The surface that this antibody Fv covers on its target, a DUF1905 domain-containing protein, is mostly loops, bordered by helical residues and a little strand. Every structure and every effect on binding described here is inferred by computation, not measured.

Target sequence: MEHIFTAKIERFEMQGGWHYVLVPIELSKPLEYLAINFGFIAVNAKIGSSSWETSLLPKGDGRHFIALPAKIRSKEKLSRGTEIEVSFETRTGKKK

Starting design: VH: EVTLKESGPALVKPTQTLTLTCTFSGFSFNDRRAYIGWIRQPPGKALEWLANINAFDRKSYNPSLKNRLTISKDTSKNQVVLTMTNMDPVDTATYYCARGTAEGIEVWGQGTMVTVSS VL: DIQMTQSPSSLSASVGDRVTITCLASEDIFFYLAWYQQKPGKAPKLLIYAADKLHSGVPSRFSGSGSGTDYTLTISSLQPEDFATYYCQQSFGKAATFGGGTKVEIK

Co-folded model of the target and the binder:
Amino acid sequence: MEHIFTAKIERFEMQGGWHYVLVPIELSKPLEYLAINFGFIAVNAKIGSSSWETSLLPKGDGRHFIALPAKIRSKEKLSRGTEIEVSFETRTGKKK
Amino acid sequence: EVTLKESGPALVKPTQTLTLTCTFSGFSFNDRRAYIGWIRQPPGKALEWLANINAFDRKSYNPSLKNRLTISKDTSKNQVVLTMTNMDPVDTATYYCARGTAEGIEVWGQGTMVTVSS
Amino acid sequence: DIQMTQSPSSLSASVGDRVTITCLASEDIFFYLAWYQQKPGKAPKLLIYAADKLHSGVPSRFSGSGSGTDYTLTISSLQPEDFATYYCQQSFGKAATFGGGTKVEIK
Repeated sequence: MEHIFTAKIERFEMQGGWHYVLVPIELSKPLEYLAINFGFIAVNAKIGSSSWETSLLPKGDGRHFIALPAKIRSKEKLSRGTEIEVSFETRTGKKK
Repeated sequence: EVTLKESGPALVKPTQTLTLTCTFSGFSFNDRRAYIGWIRQPPGKALEWLANINAFDRKSYNPSLKNRLTISKDTSKNQVVLTMTNMDPVDTATYYCARGTAEGIEVWGQGTMVTVSS
Repeated sequence: DIQMTQSPSSLSASVGDRVTITCLASEDIFFYLAWYQQKPGKAPKLLIYAADKLHSGVPSRFSGSGSGTDYTLTISSLQPEDFATYYCQQSFGKAATFGGGTKVEIK
């Protein structure tokens, strides 16, 4: 099942902080039962023409985010502050 | 106050199965972000993670040991149990029960020393 | 598995020195990195969580920094009670892994 949302690209304020998009809690909370390892929900993410394997990452406050790798940001011309449509689907049972 | 206490045998013979119990108090095992896990430390050596279990009964195991480990919980008794099969003298270590999240392990038990000797 | 290479394995320092300890991850761990202090015969104690956040009750002379694969624990002015072994730990991968430890000794 594909999940779609629009989010603003943010950056963590720590030294060398990551670019990310925050997942709406109404999308992530029902998926928490799929969490593996230390609370990570395995997904395939899509932005524009790019698709990659990643996780919904726990933020520590009950929310989840998707990290935006530099390779994806470069290809899709993404920067902090840009609103973008993000889609994902869970990778239940898939092992890498 | 969150507390964790390990219990189990201090001495195990090679090839035997070790069963360790972590009894916890001061929290409900329903925090979606938290896990209870097991970490060991051979004398004078580094820490080694063994296994975790969370509120959704999702389990994670050290891949190098996964065929020997089983973790389970009994929330009615506030317990998490680790079973490790085919013990060997190299498994001699202090075994810790701990509670944490993906961001870090906040609470550690005092540890229990397990010696594997013939 | 994500390997954690912690360096140095030991160091000697004097009270008041600035001490830095590094951990290098074999792949990006997205700030899922913690630092622990352990004294002989005791359980480890959390110092830094989420790479740079100070755990409650930990003195402000301890700080964490880093991103991606490179992470650092800093003690800005070493105190007598800081002589201990320090461990980093990642929890991003399928398995949590600890660094090999750094023993901080009195010079």

Binder residues are marked HC (heavy chain) or LC (light chain), and unmarked residues belong to the target. Numbering runs sequentially along each chain. In the starting design, both chains gather around target Phe38. HC CDR1 and CDR2 meet Glu32 and Tyr33, while LC CDR1 lies across a nonpolar patch that includes Phe12, Trp18, Leu57 and Phe65. Each candidate is built on and compared with the reference, the best design so far.

LC Tyr32Glu likely makes the Fv a far looser binder than the starting reference. The CDR1 tyrosine rests against Phe40, Leu57 and Pro58 and hydrogen-bonds to the Pro58 backbone. The candidate cannot be placed reliably on the target, so its contacts are unknown. Glutamate presumably supplies neither the ring nor the hydrogen-bond donor used here.

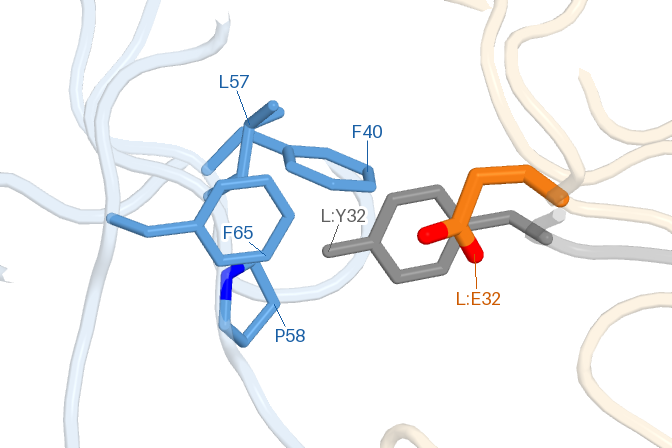
LC Tyr32Glu overlaid on the reference pose, with the old side chain gray, the new one orange, and target Phe40, Leu57, Pro58 and Phe65 blue. These views use one predicted model apiece and draw its polar contacts as dashes; the text follows the consensus of the predictions, so the two can differ.

Predicted outcome of HC Glu103Leu: it greatly stabilizes the complex. The CDR3 glutamate only grazes Lys59 and Gly60, whereas leucine settles against Gly60. Nearby, HC Ala102 gains Pro58 and HC Arg32 bonds to the Gly62 backbone, though HC Arg33 loses its bond to Gly60. Leucine's shape may suit the exposed glycine backbone, without the cost of partly burying a charge. This candidate becomes the reference.

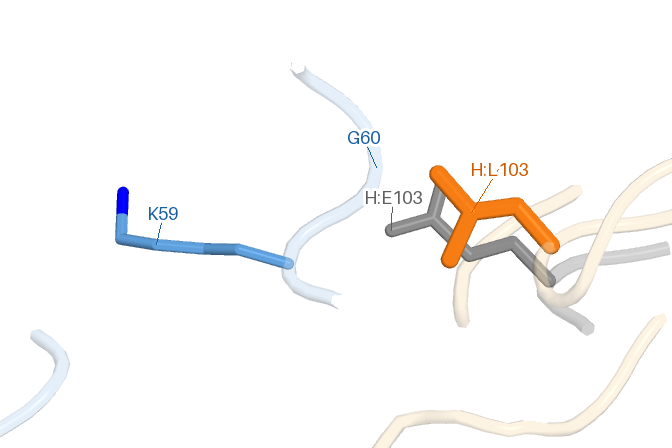
HC Glu103Leu beside target Lys59 and Gly60.

HC Arg33Gly is a computed loss for binding. The CDR1 arginine lies against Gly62, and glycine keeps no lasting contact with the target. Removing the side chain probably costs that packing and may also loosen the binder's loop.

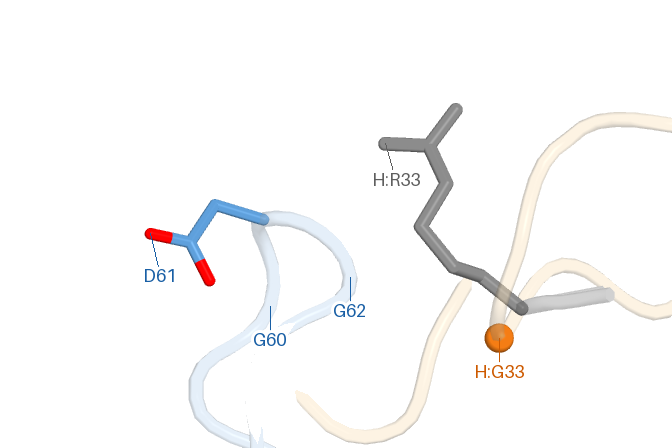
HC Arg33Gly beside target Gly60, Asp61 and Gly62.

Relative to the reference, HC Arg33Gln makes the modelled interaction neither stronger nor weaker. Glutamine keeps the packing against Gly62 and adds hydrogen bonds to its backbone and to Glu32, while HC Arg32 and HC Arg58 lose backbone bonds. Together with the glycine result, this suggests that reaching the target loop matters more than positive charge. The reference keeps arginine.

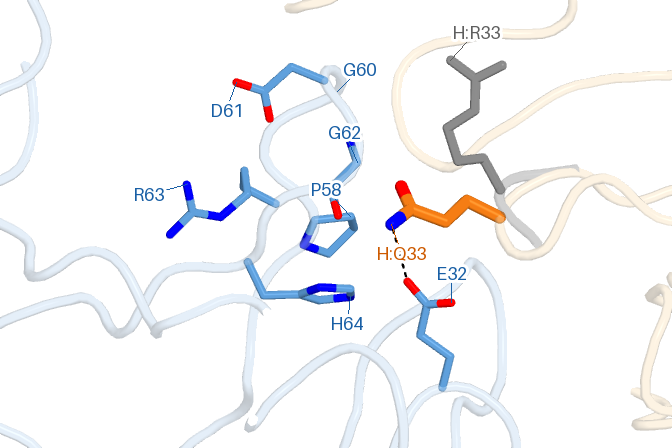
HC Arg33Gln with target Glu32, Pro58 and the stretch from Gly60 to His64.

For this binder, HC Arg32Lys/LC Phe30Trp is predicted to hinder binding severely. HC Arg32 forms a salt bridge with Glu32 and bonds to the Gly62 backbone, despite the like charge of Lys29 nearby; lysine merely brushes Glu32. LC Phe30 touches Phe12, Met14, Gly17 and Trp18, while the bulkier tryptophan meets Trp18 and Ala67. Both sites give up interactions, so the loss cannot be assigned to either mutation alone.

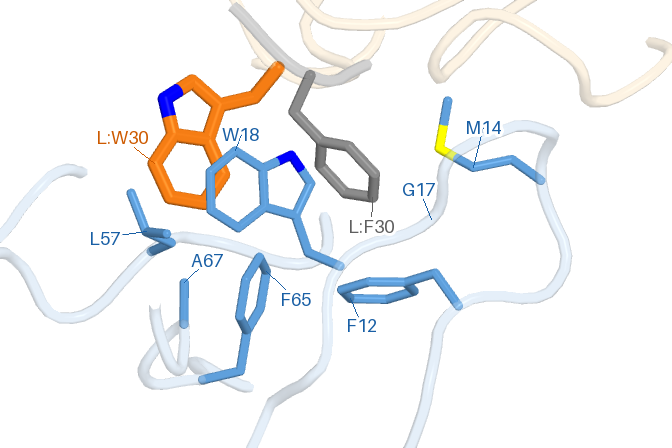
LC Phe30Trp among target Phe12, Met14, Gly17, Trp18 and Ala67.

Should HC Ala102Lys be adopted, the target is expected to be held much more weakly. The CDR3 alanine fits against Phe38 and Pro58, and with lysine no dependable bound arrangement emerges. A long, charged side chain probably cannot be accommodated in this close, nonpolar space.

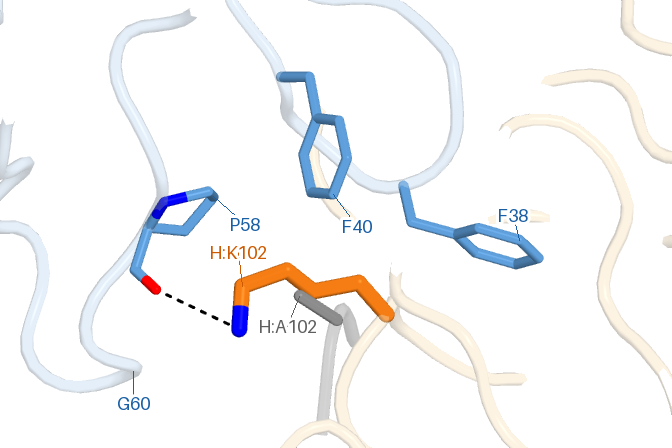
HC Ala102Lys with target Phe38, Phe40, Pro58 and Gly60.

LC Ser91Asn likely leaves the Fv neither tighter nor looser than the reference. Both side chains lean on Phe38 from CDR3, and elsewhere HC Arg58 trades its backbone bond from Tyr33 to Ala35. Either small polar residue seems adequate, and serine stays.

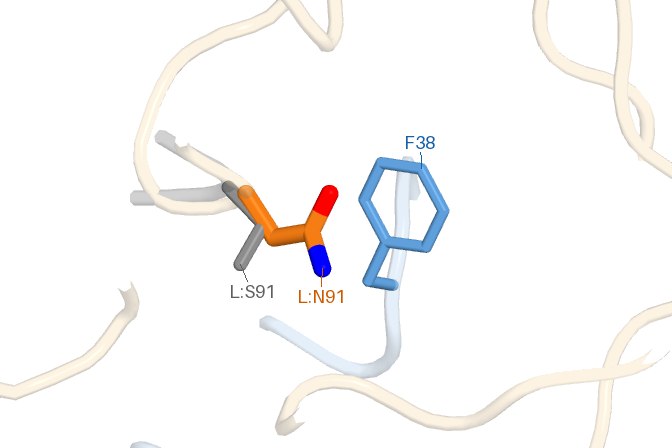
LC Ser91Asn beside target Phe38.

The computed outcome of HC Ser60Phe is a more stable complex. The CDR2 serine touches Asn37 and hydrogen-bonds to its side chain and backbone. Phenylalanine gives up those bonds but spreads across Ile36 and Asn37. Meanwhile HC Asn52 picks up a bond to Asn37, and HC Arg33 and HC Arg58 gain backbone bonds. Covering the nonpolar Ile36 while Asn37 keeps a polar partner plausibly explains the gain. This candidate is the new reference.

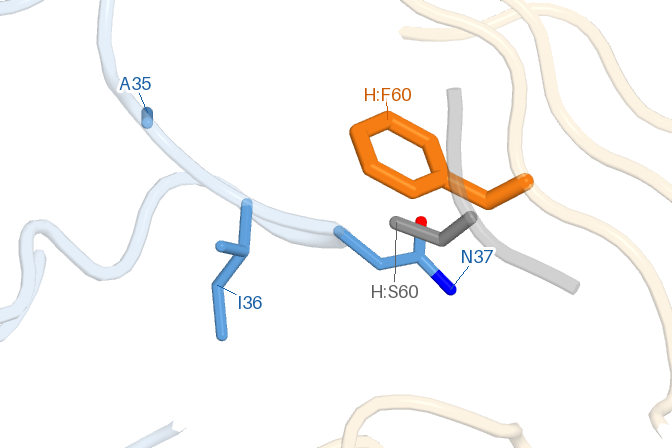
HC Ser60Phe beside target Ala35, Ile36 and Asn37.

HC Asn54Arg is a predicted loss for binding. The CDR2 asparagine has no persistent target contact, and arginine only skims the loop from Ile36 to Gly39. HC Arg32 and HC Arg33 lose their bonds to the Gly62 and Gly60 backbones, so the added bulk and charge may disturb HC CDR1 while offering little in return.

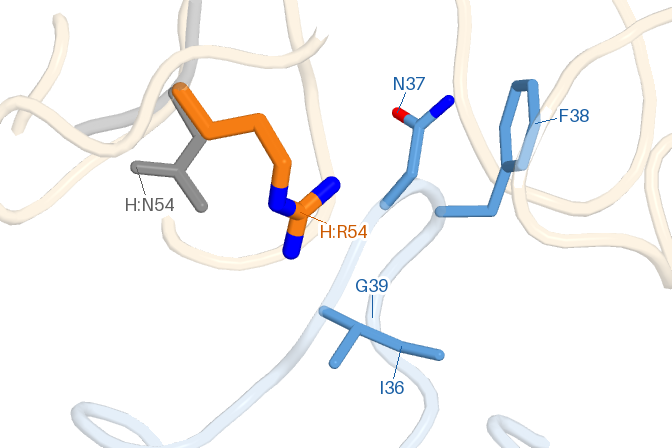
HC Asn54Arg with target Ile36, Asn37, Phe38 and Gly39.

Compared with the reference, LC Tyr32Ser makes the computed interaction far weaker. Tyrosine here lies against Phe40 and Pro58 and bonds to the Pro58 backbone; the serine candidate yields no trustworthy complex. Serine has a hydroxyl too, but is probably too short to deliver it or to fill the ring's space.

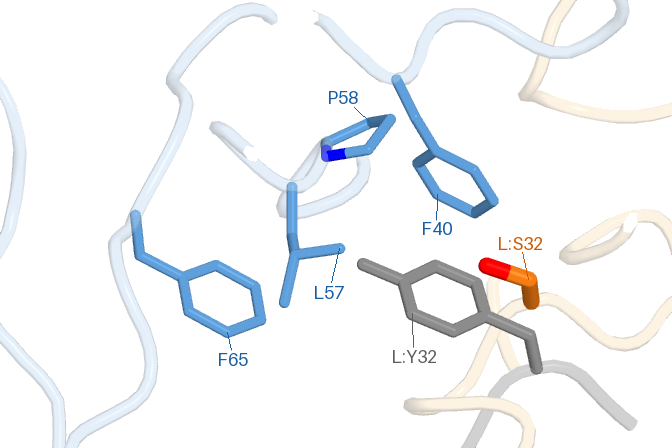
LC Tyr32Ser with target Phe40, Leu57, Pro58 and Phe65.

In this Fv, LC Ala96Val is expected to hinder binding greatly. Alanine and valine both contact Phe38 from CDR3, and the contacts do not explain the drop. One possibility is that the branched side chain crowds the place where both chains enclose that ring.

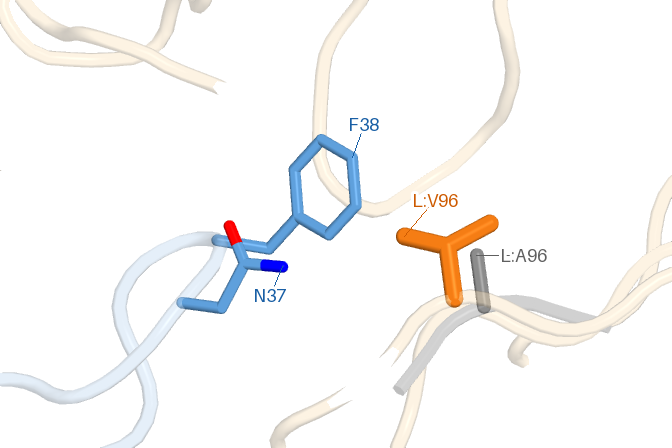
LC Ala96Val beside target Asn37 and Phe38.

If LC Tyr32Phe is adopted, the target is predicted to be held far more weakly. Phenylalanine keeps the packing against Phe40 and Pro58 and also reaches Leu57, but the hydrogen bond to the Pro58 backbone disappears. Since only the hydroxyl is removed, that bond is the likely cause. With the glutamate and serine results, this points to a need for ring and hydroxyl together.

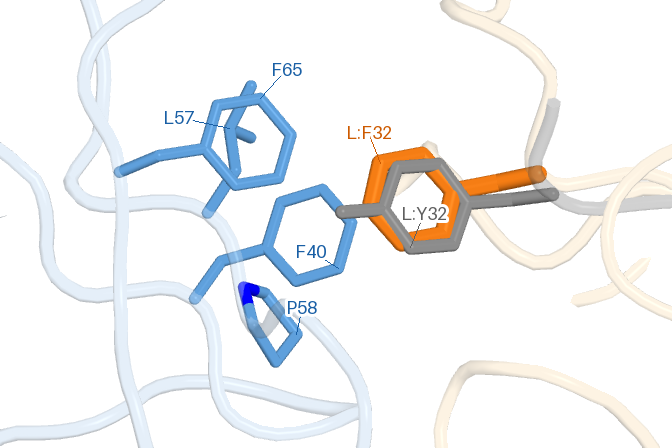
LC Tyr32Phe with target Phe40, Leu57, Pro58 and Phe65.

HC Leu103Ile likely gives a much looser binder than the reference. Both isomers sit against Gly60, but with isoleucine HC Arg33 loses its bond to that residue's backbone. This small change hardly accounts for so large a loss. Branching next to the main chain may strain CDR3, and nonpolar character alone appears insufficient.

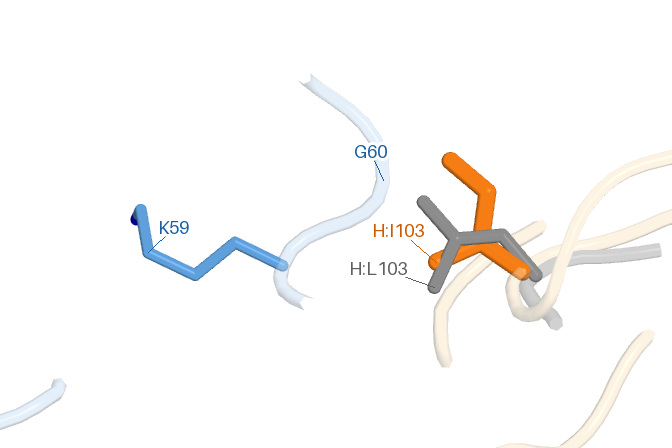
HC Leu103Ile beside target Lys59 and Gly60.

LC Phe31Glu/LC Gly93Phe is a large modelled loss for binding. In the reference, LC Phe31 nestles among Phe12, Met14 and Phe65, while LC Gly93 in CDR3 scarcely reaches Phe38. The candidate's position on the target is too uncertain to assign contacts. A charge in the nonpolar cluster, a bulky ring in place of glycine, or both could be responsible.

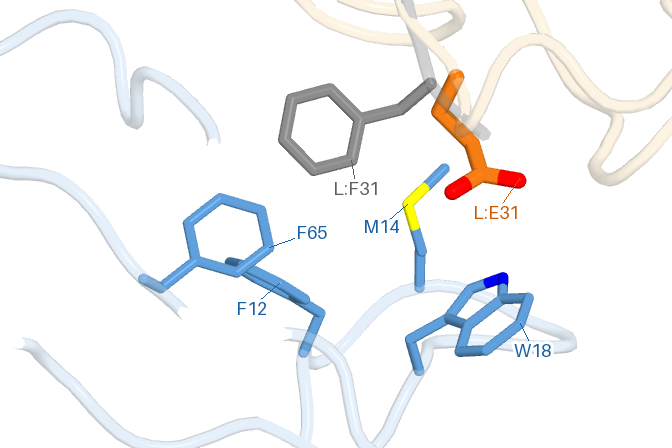
LC Phe31Glu overlaid on the reference pose, with target Phe12, Met14, Trp18 and Phe65.

Relative to the reference, LC Phe30Ile/LC Asp52Thr makes the predicted interaction stronger. The CDR1 phenylalanine contacts Phe12, Trp18 and Phe65, whereas isoleucine contacts Trp18 and Leu57. In CDR2, aspartate and threonine alike only graze Met14. Around them, LC Asp28 gains Trp18, LC Tyr32 gains Leu57, and framework LC Ser67 bonds to the Gly16 backbone. The smaller side chain may let the light chain settle better, or removing a charge near Met14 may help; the two effects are not separated. Both mutations are carried forward.

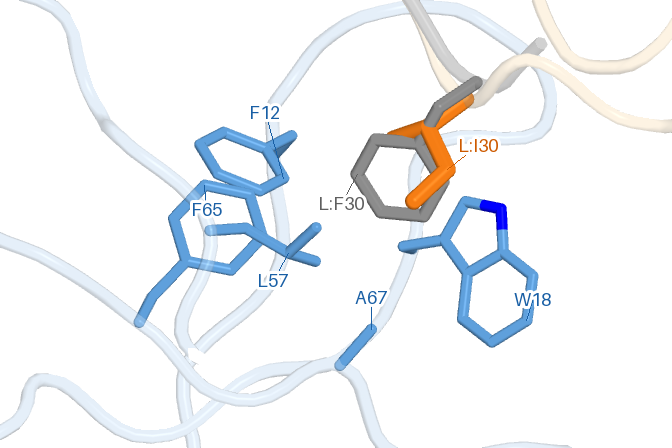
LC Phe30Ile among target Phe12, Trp18, Leu57, Phe65 and Ala67.

The best design overall carries HC Glu103Leu/HC Ser60Phe/LC Phe30Ile/LC Asp52Thr. It is predicted to bind far better than the start, and its interface is modelled with confidence.

Final design: VH: EVTLKESGPALVKPTQTLTLTCTFSGFSFNDRRAYIGWIRQPPGKALEWLANINAFDRKFYNPSLKNRLTISKDTSKNQVVLTMTNMDPVDTATYYCARGTALGIEVWGQGTMVTVSS VL: DIQMTQSPSSLSASVGDRVTITCLASEDIIFYLAWYQQKPGKAPKLLIYAATKLHSGVPSRFSGSGSGTDYTLTISSLQPEDFATYYCQQSFGKAATFGGGTKVEIK

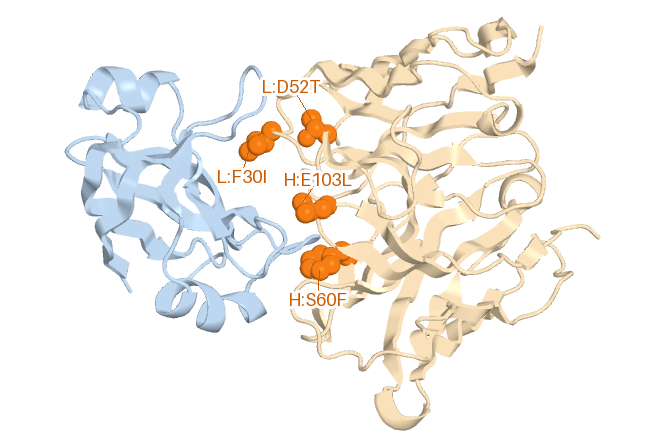
The whole final complex, with the target pale blue, the binder pale orange, and side chains that differ from the start as orange spheres.

Against this target, the predictions favor closely fitted nonpolar side chains, supported by hydrogen bonds to the loop backbones. At the center, they favor tyrosine at LC 32, with its ring against Phe40 and its hydroxyl available to Pro58. Around Phe38 they favor small residues: alanine at HC 102 and LC 96, and serine or asparagine at LC 91. Leucine suits HC 103 over Gly60, phenylalanine suits HC 60 over Ile36 and Asn37, and HC 33 does best with a side chain that reaches Gly62, either arginine or glutamine.

Evidence from paired mutations is less specific, but supports keeping HC Arg32 opposite Glu32 and LC Phe31 in the nonpolar patch, and combining LC Ile30 with LC Thr52. The predictions argue against charges at the nonpolar contacts, arginine at HC 54 and added bulk at the alanines beside Phe38. They also warn against treating similar residues as interchangeable: phenylalanine at LC 32, valine at LC 96 and isoleucine at HC 103 all keep their packing partners, yet each carries a large predicted cost in binding.